A proline sits in a helix on the surface of Campylobacter flavodoxin, its nonpolar ring right next to a leucine. It is the landmark of the site addressed here by a 63-residue minibinder, a site that also takes in several loops bearing histidines and glycines.

The flavodoxin target: MSKIGVIYGSNGGDTKEVAEYIASKFDSEVIDVKDLSVDFFDKFDKFIFAASTHGHGELQKDFKAKLNVVAEASFINKTVALVGVGGQVKHPSTFIDGLVEFLPLIRGAKLVGASDVDGYKFTHSLALINGKFVGAAIDFKNDPEWKTRADKWVASVKGEF

The starting binder: SIRERIKELFLRIVENFGDYFPPENVEEWYELFMKKKLKRYELKLGDLDKFLEDEDEDDDDDF

Predicted complex (target, then binder):
């Protein structure tokens, strides 16, 4: 498996911790989205985007500020997986909605890593399409077994990269 | 308009990933996508301080 570029957007560090844990399971380079430039996308053919969802279903602010950089890149012949970090208790009607903001931008990509709800309790998510999340869904604060959930996702998505 | 911008984003999603996992009820998904995105724009235009307070209530990544 070729090296993976892992990009995270994190306010308080929860998403950073999730991203770093997942990245440790791959040969990877990890960056904070604040440091993202288009050149990063030329270094790899495989990417993981890890971002939190806030308040009214918005993508994490630093990632949101860099979506123009994502839009400039070409993902033709590239594979992308998404990791959403969110709070199913505090924001049950917008759980990881922010992930859908990537979908109009990652043109040409093979999107991998769809996952099951697998016991999570929320009322609605835009990222849940035909019974599956479009990526990993991690509730860092409320799921004490989030590393086990991430391990299961990593084992599954490795076959798709 | 804001509505047209949001519709354009939806059409790009369908263009990029319509073959991978199109919503089984695409009209329902579109209406909720539109409703959620319009609500966010309306809140930003109406009261920035209140909108930021609601969004950053705990000041944590997972919310």
């Amino acid at each position: 498996m070729s090296k993976i570029g892992v990009i995270y957007g994190s306010n308080g560090g929860d998403t950073k911790e999730v991203a770093e844990y997942i990245a440790s399971k791959f040969d990877s380079e990890v960056i904070d989205v604040k440091d993202l430039s288009v050149d990063f996308f030329d270094k790899f053919d495989k990417f993981i985007f890890a971002a939190s969802t806030h308040g009214h279903g918005e993508l994490q602010k630093d990632f949101k500020a860099k979506l123009n950089v994502v839009a400039e890149a070409s993902f033709i012949n590239k594979t992308v997986a998404l990791v959403g970090v969110g709070g199913q208790v505090k924001h049950p009607s917008t759980f990881i909605d922010g992930l859908v903001e990537f979908l109009p931008l990652i043109r040409g990509a093979k999107l991998v890593g769809a996952s099951d709800v697998d016991g999570y309790k929320f009322t609605h998510s835009l990222a849940l399409i035909n019974g599956k999340f479009v990526g990993a869904a991690i509730d860092f604060k409320n799921d004490p077994e989030w590393k086990t959930r991430a391990d299961k996702w990593v084992a599954s998505v490795k076959g798709e990269f | 308009s804001i509505r047209e911008r949001i519709k354009e984003l939806f059409l790009r999603i369908v263009e990029n990933f319509g073959d991978y996992f199109p919503p089984e009820n695409v009209e329902e998904w579109y209406e909720l996508f539109m409703k959620k995105k319009l609500k966010r724009y309306e809140l930003k235009l109406g009261d920035l301080d209140k909108f930021l307070e609601d969004e950053d209530e705990d000041d944590d990544d997972d919310f």

In the starting model, the binder's first helix lies against that proline, target P104, and its neighbour L103. The second helix runs past target L126, D97 and H56, and an acidic tail reaches toward target H54 and H91.

Every structure and outcome here comes from prediction, and no binding was measured. In each round a script edits the reference, the best design so far, which at first is the starting binder.

## Round 1: I13->V + D61->H

Binder I13 rests against target L103 and P104, while D61 in the tail makes a backbone hydrogen bond to target H54. The pair of edits brings a large predicted loss, and the binder can no longer be placed reliably. Valine is a carbon shorter than isoleucine and may leave a gap, but the histidine could also be responsible.

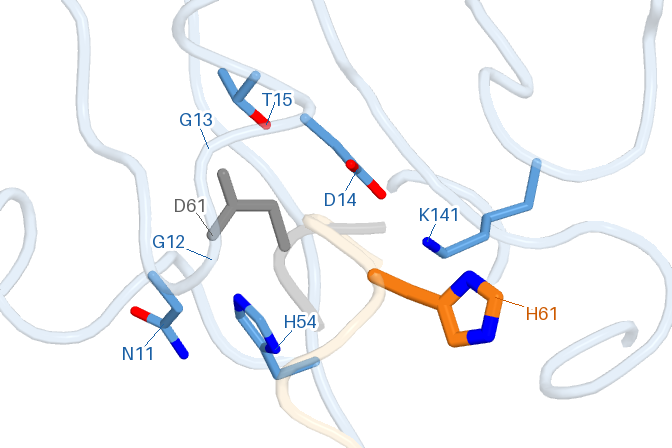
D61->H, with the variant laid onto the earlier pose near target D14, H54 and K141; in the close-ups, old side chains are gray, new ones orange and target residues blue. Only one of the repeated predictions is pictured each time, with dashes for its possible hydrogen bonds; the description keeps to bonds found in a majority of the models.

## Round 2: F21->I + E24->D

The ring of binder F21 touches target I129, and E24 has no lasting partner. This variant underperforms in silico. I21 still reaches I129, D24 stays unengaged, and binder D62 gains a hydrogen bond to the backbone of target D14. Isoleucine may cover the patch less well than a ring, though the contacts do not settle the cause.

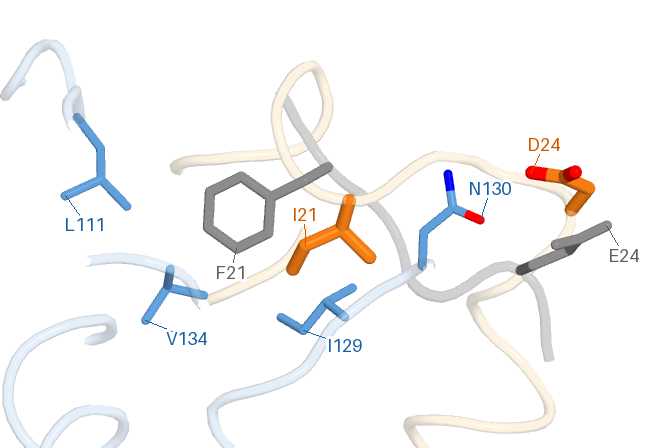
F21->I + E24->D, with target L111, I129, N130 and V134.

## Round 3: D62->Y

Near the end of the tail, binder D62 lies against target G86. Tyrosine here is predicted to diminish binding. Its ring touches target G86, G87 and K141, and binder R40 gains a salt bridge to target E101, so the contacts do not explain the loss.

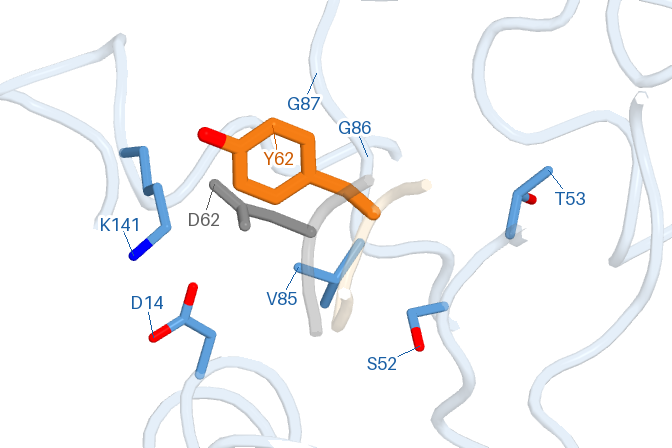
D62->Y, with target D14, G86, G87 and K141.

## Round 4: I13->L + F21->V + D54->L

Binder I13 meets target L103 and P104, F21 meets target I129, and D54 has no steady contact. The calculation strongly disfavors the combination and finds no dependable pose. Reshaping one hydrophobic contact while shrinking another may be too much, although no single edit can be blamed.

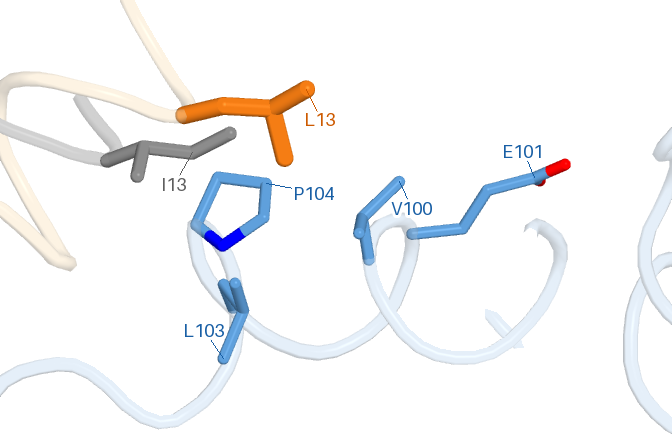
I13->L, with target V100, E101, L103 and P104.

## Round 5: F17->Y

Binder F17, in the loop after the first helix, nestles among target L103, I106 and L111. Adding a hydroxyl gives a large predicted loss, with no trustworthy placement of the binder. Since this is the only edit, the likely lesson is that these greasy side chains prefer a wholly nonpolar ring.

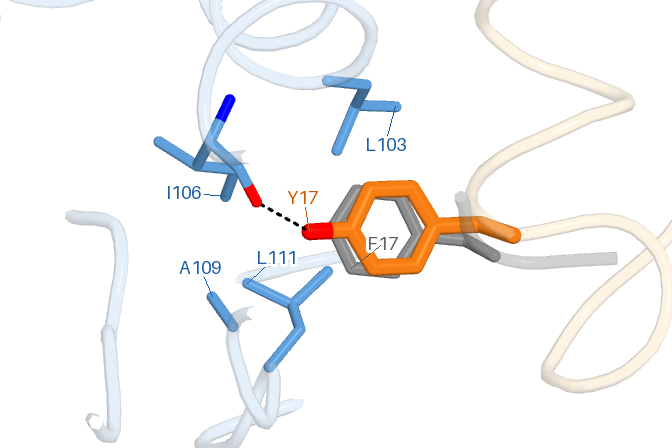
F17->Y, with target L103, I106, A109 and L111.

## Round 6: I13->V + N16->V + D61->Q

Beside I13 and its contact with target L103 and P104, binder N16 hydrogen-bonds to the backbone of those same residues. D61 has its backbone bond to target H54. The edits are predicted to diminish binding sharply, and the pose becomes uncertain. A valine side chain cannot replace asparagine's hydrogen bonds, which is one plausible cause among the three edits.

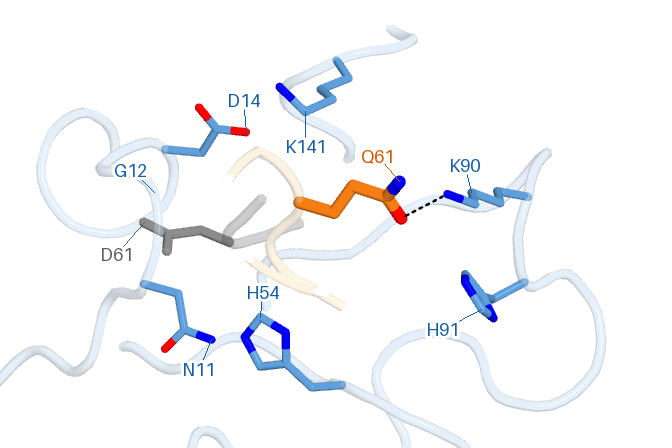
D61->Q, with target D14, H54, K90 and H91.

## Round 7: N16->I + D61->Y

Binder N16 bonds to the backbone of target L103 and P104, and the backbone of D61 to target H54. This variant underperforms badly in silico and has no reliable pose. Both nonpolar replacements for N16 have now come with large losses, suggesting that the target backbone needs a polar partner, but D61 changed each time too.

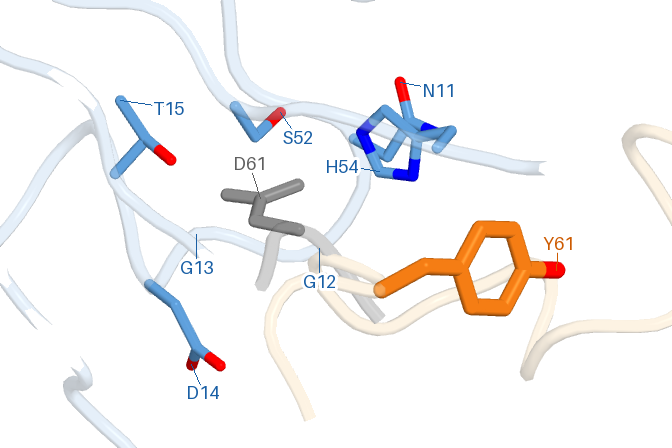
D61->Y, with target N11, D14, S52 and H54.

## Round 8: P22->S

Binder P22, in the loop before the second helix, only grazes target N130. Serine is a predicted gain, and the variant becomes the reference. S22 is just as marginal a contact, but nearby binder N25 now leans on N130 and hydrogen-bonds to its backbone. Removing the rigid proline probably lets the start of the helix settle closer.

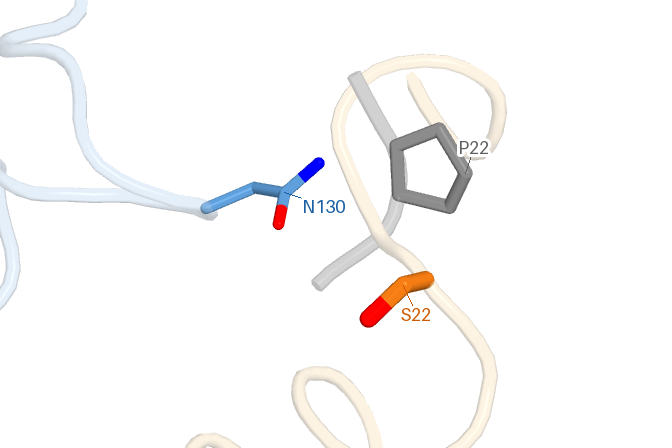
P22->S beside target N130, with the old binder laid onto the new pose.

## Round 9: F17->K + D62->Y

Binder F17 sits among target L103, I106 and L111, while D62 now just brushes target D14. The result is a large predicted loss, leaving the binding mode unresolved. A charged lysine is a poor chemical match for that hydrophobic cluster, though D62->Y was unfavorable alone and may contribute.

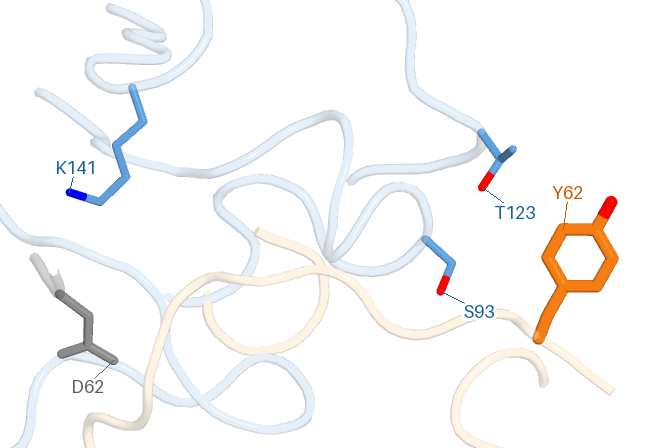
D62->Y, with the variant laid onto the earlier pose near target S93, T123 and K141.

## Round 10: N25->S

Binder N25 lies against target N130 and bonds to its backbone. Serine is heavily disfavored by the calculation. It still touches N130, but the hydrogen bond is gone, presumably because the shorter side chain cannot span the distance.

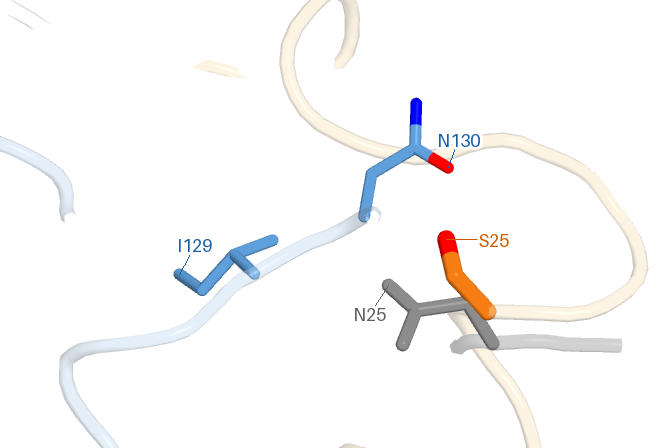
N25->S, with target I129 and N130.

## Round 11: D58->I + D62->Y + F63->Q

In the reference's tail, D58 hydrogen-bonds to the backbone of target G55, while D62 and F63 skim target D14 and K141, respectively. Together these edits are predicted to boost binding, and all three are carried forward.

I58 has no steady partner. Y62 hydrogen-bonds to target D14 and the backbone of K141, and lies along H54 and the stretch from V85 to G87. Q63 hydrogen-bonds to target T94 and the backbones of G55 and G57, while its own backbone pairs with those of T53 and I96. The tail seems to fit these polar loops better, but the credit belongs to the set, especially as Y62 alone was a loss.

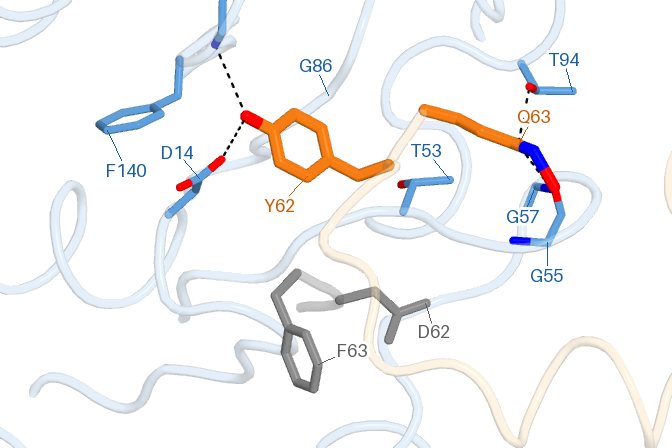
D62->Y + F63->Q near target D14, G55, T94 and K141, with the old binder laid onto the new pose.

## Round 12: S22->E + L32->I + Q63->S

Binder S22 is at the fringe of target N130, L32 touches target L126, and Q63 holds its hydrogen bonds around target T53 and T94. The prediction hardly moves, so the reference stays.

E22 now contacts N130 as binder N25 lets go, I32 shifts to target H124, and S63 keeps only a contact with target H91. New bonds from binder K36, K37 and D61 to target H124, E101 and S10, respectively, may compensate. Neither the N25 bond nor the Q63 network seems indispensable in this setting.

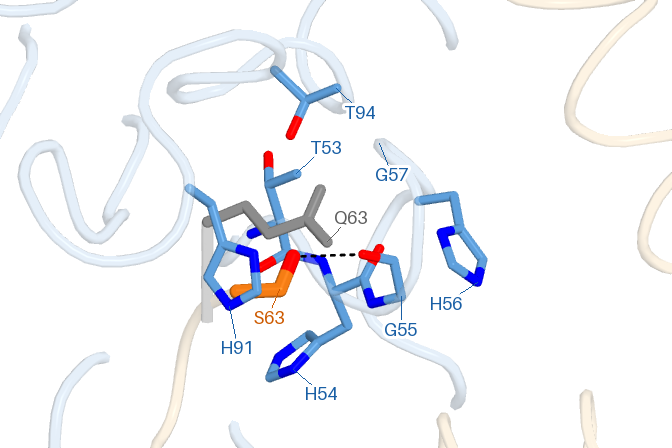
Q63->S, with target T53, G55, G57, H91 and T94.

## Round 13: D61->E

Binder D61 now makes only glancing contact with target H54 and K90. Glutamate is neutral in silico and is not kept. It forms a salt bridge with K90, and binder D60 no longer sits near the like charge of target D14. An ion pair on a flexible tail may be worth little in competition with water.

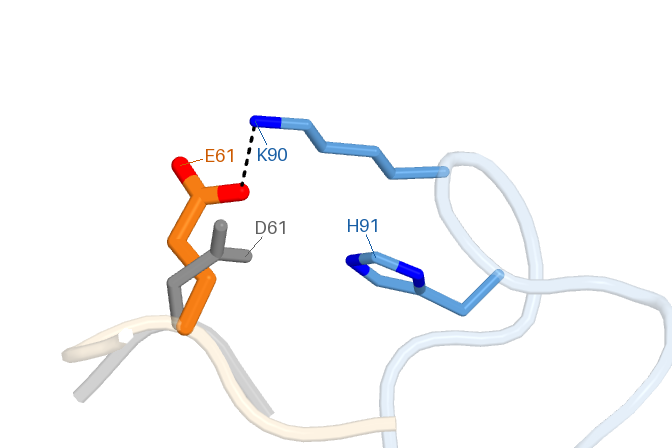
D61->E, with target K90 and H91.

## Round 14: K37->I + K44->L + D61->E

Binder K37 lightly touches target G57, E101 and L126, K44 brushes target E58, and D61 is at the edge of target H54 and K90. A large predicted loss follows. None of the new residues holds a steady contact, binder R40 loses its salt bridge to E58, and N25 loses its bond to target N130. Because D61->E was harmless alone, suspicion falls on the lost lysines, whose charge probably suits this acidic stretch of the target.

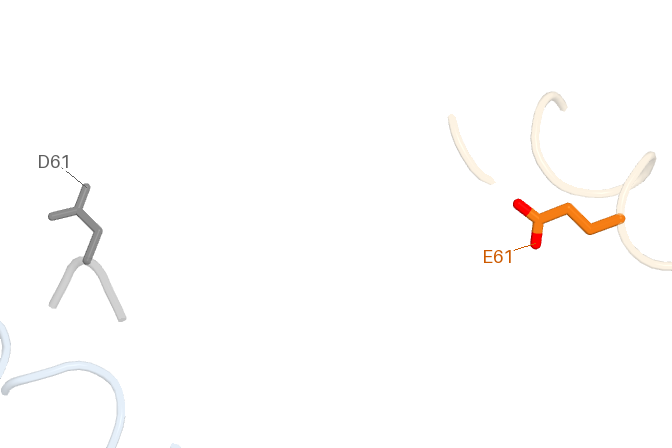
D61->E, with the old binder laid onto the new pose and no target residue close enough to be drawn.

## Round 15: L9->E + G18->P

Binder L9 rests on target P104, and G18 is a loop residue without a steady target contact. The variant outperforms in silico and becomes the reference.

E9 still touches P104, despite the nearby negative charge of target E101, and P18 stays off the interface. Binder F33 gains target V100, K37 pairs with E101, and N25 bonds to the side chain of N130 in place of its backbone, while R40 loses its bridge to target E58. Proline may stiffen the loop next to F17, but the two edits were never tried separately.

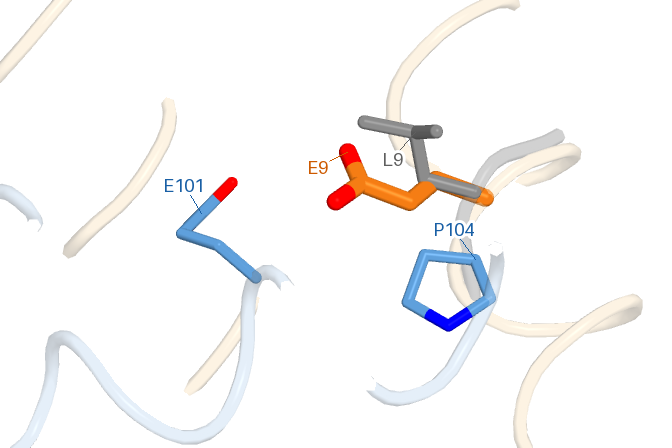
L9->E, with target E101 and P104.

## Round 16: Y20->F

In the reference, binder Y20 lies against target L111 and V134. Removing its hydroxyl leaves predicted binding essentially unchanged, and tyrosine stays. F20 keeps both contacts and adds target I129, which suggests that the ring does the work here.

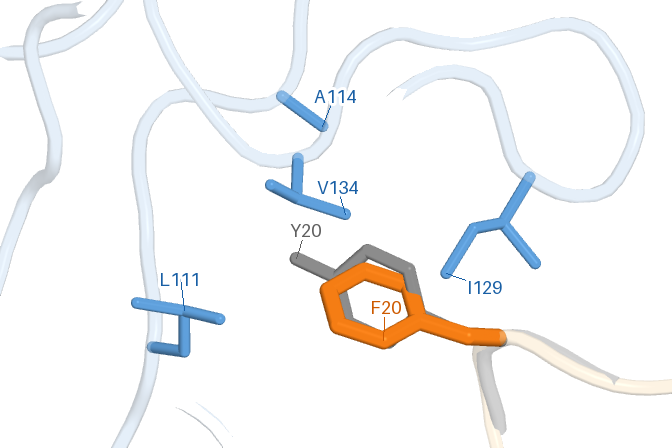
Y20->F, with target L111, A114, I129 and V134.

## Round 17: F17->Y

Binder F17 still sits among target L103, I106 and L111, now in a design carrying several edits. Tyrosine is again disfavored, though less severely than in round 5. This time the pose holds: Y17 keeps the same neighbours and hydrogen-bonds to the backbone of I106. That bond apparently does not repay the cost of bringing a hydroxyl into a nonpolar spot.

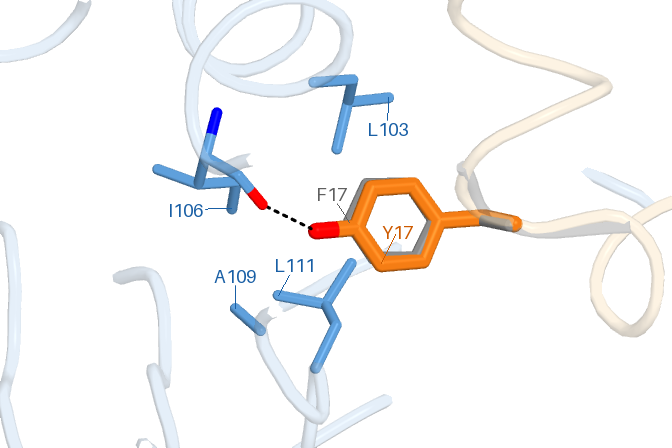
F17->Y, with target L103, I106, A109 and L111.

## Round 18: L43->Y + D61->T

Binder L43 touches target H56. D61 now lies against target G12 and bonds to the backbone of G13, close to the like charge of D14. The calculation sees little difference, and neither edit is kept. Y43 maintains the H56 contact, while T61 has no lasting partner. Losing a hydrogen bond may be offset by losing a repulsion.

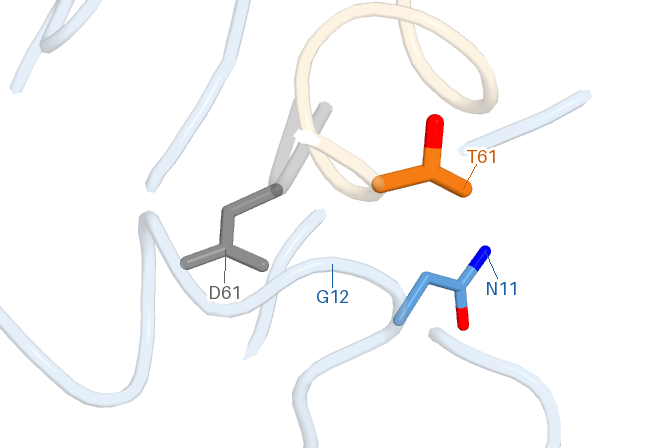
D61->T near target N11 and G12, with the old binder laid onto the new pose.

## Round 19: W29->I + L32->I + Y62->F

Binder W29 spans target V100, L126 and I129 and bonds to the backbone of L126. L32 also touches L126, while Y62 has no steady contact in this reference. The variant comes out about level in silico, so the reference stands.

I29 only grazes I129, I32 moves to target H124, and F62 finds target K90. Binder Y20 picks up I129 and K36 bonds to H124, which may make up for the missing tryptophan. An extensively connected residue is not always an essential one.

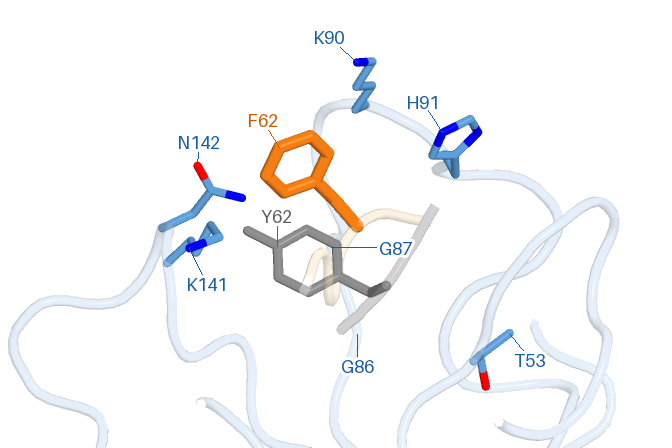
Y62->F, with target G86, K90, H91 and K141.

## What the predictions favor

The best design is the one from round 15, carrying L9->E + G18->P + P22->S + D58->I + D62->Y + F63->Q. It has a confidently modelled interface and represents a large predicted gain over the start.

Its sequence: SIRERIKEEFLRIVENFPDYFSPENVEEWYELFMKKKLKRYELKLGDLDKFLEDEDEIDDDYQ

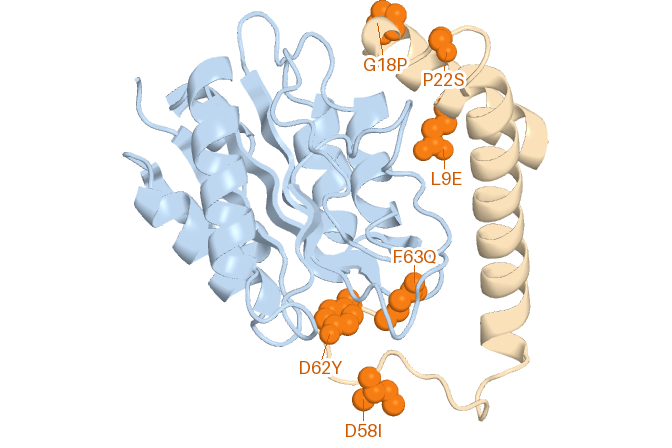
The whole final complex, with the target pale blue, the binder pale orange and the side chains that differ from the start as orange spheres.

The predictions favor a nonpolar face against target L103, P104, I106 and L111. The clearest preference is for phenylalanine at binder position 17, where even an added hydroxyl is costly. Isoleucine at 13, an asparagine at 16 bonding to the target backbone, and phenylalanine at 21 against target I129 are also worth keeping, though that evidence comes from combined edits. Position 20 accepts either tyrosine or phenylalanine.

Near target N130, the calculation prefers serine to proline at binder position 22, and asparagine to the shorter serine at 25. Along the second helix, hydrophobic residues at 29, 32 and 33 cover the area around target V100 and L126, with some latitude in size and shape. Binder K36, K37 and R40 supply positive charge to target D97 and E101, and making 37 and 44 nonpolar together looks best avoided.

The tail is the least settled part. Its three retained edits are favored as a set, yet its contacts shift between models, and in the final one I58 and Y62 have no steady partner. Above all, the predictions argue against putting polar groups into the hydrophobic cluster, and against assuming that an extra contact means stronger computed binding.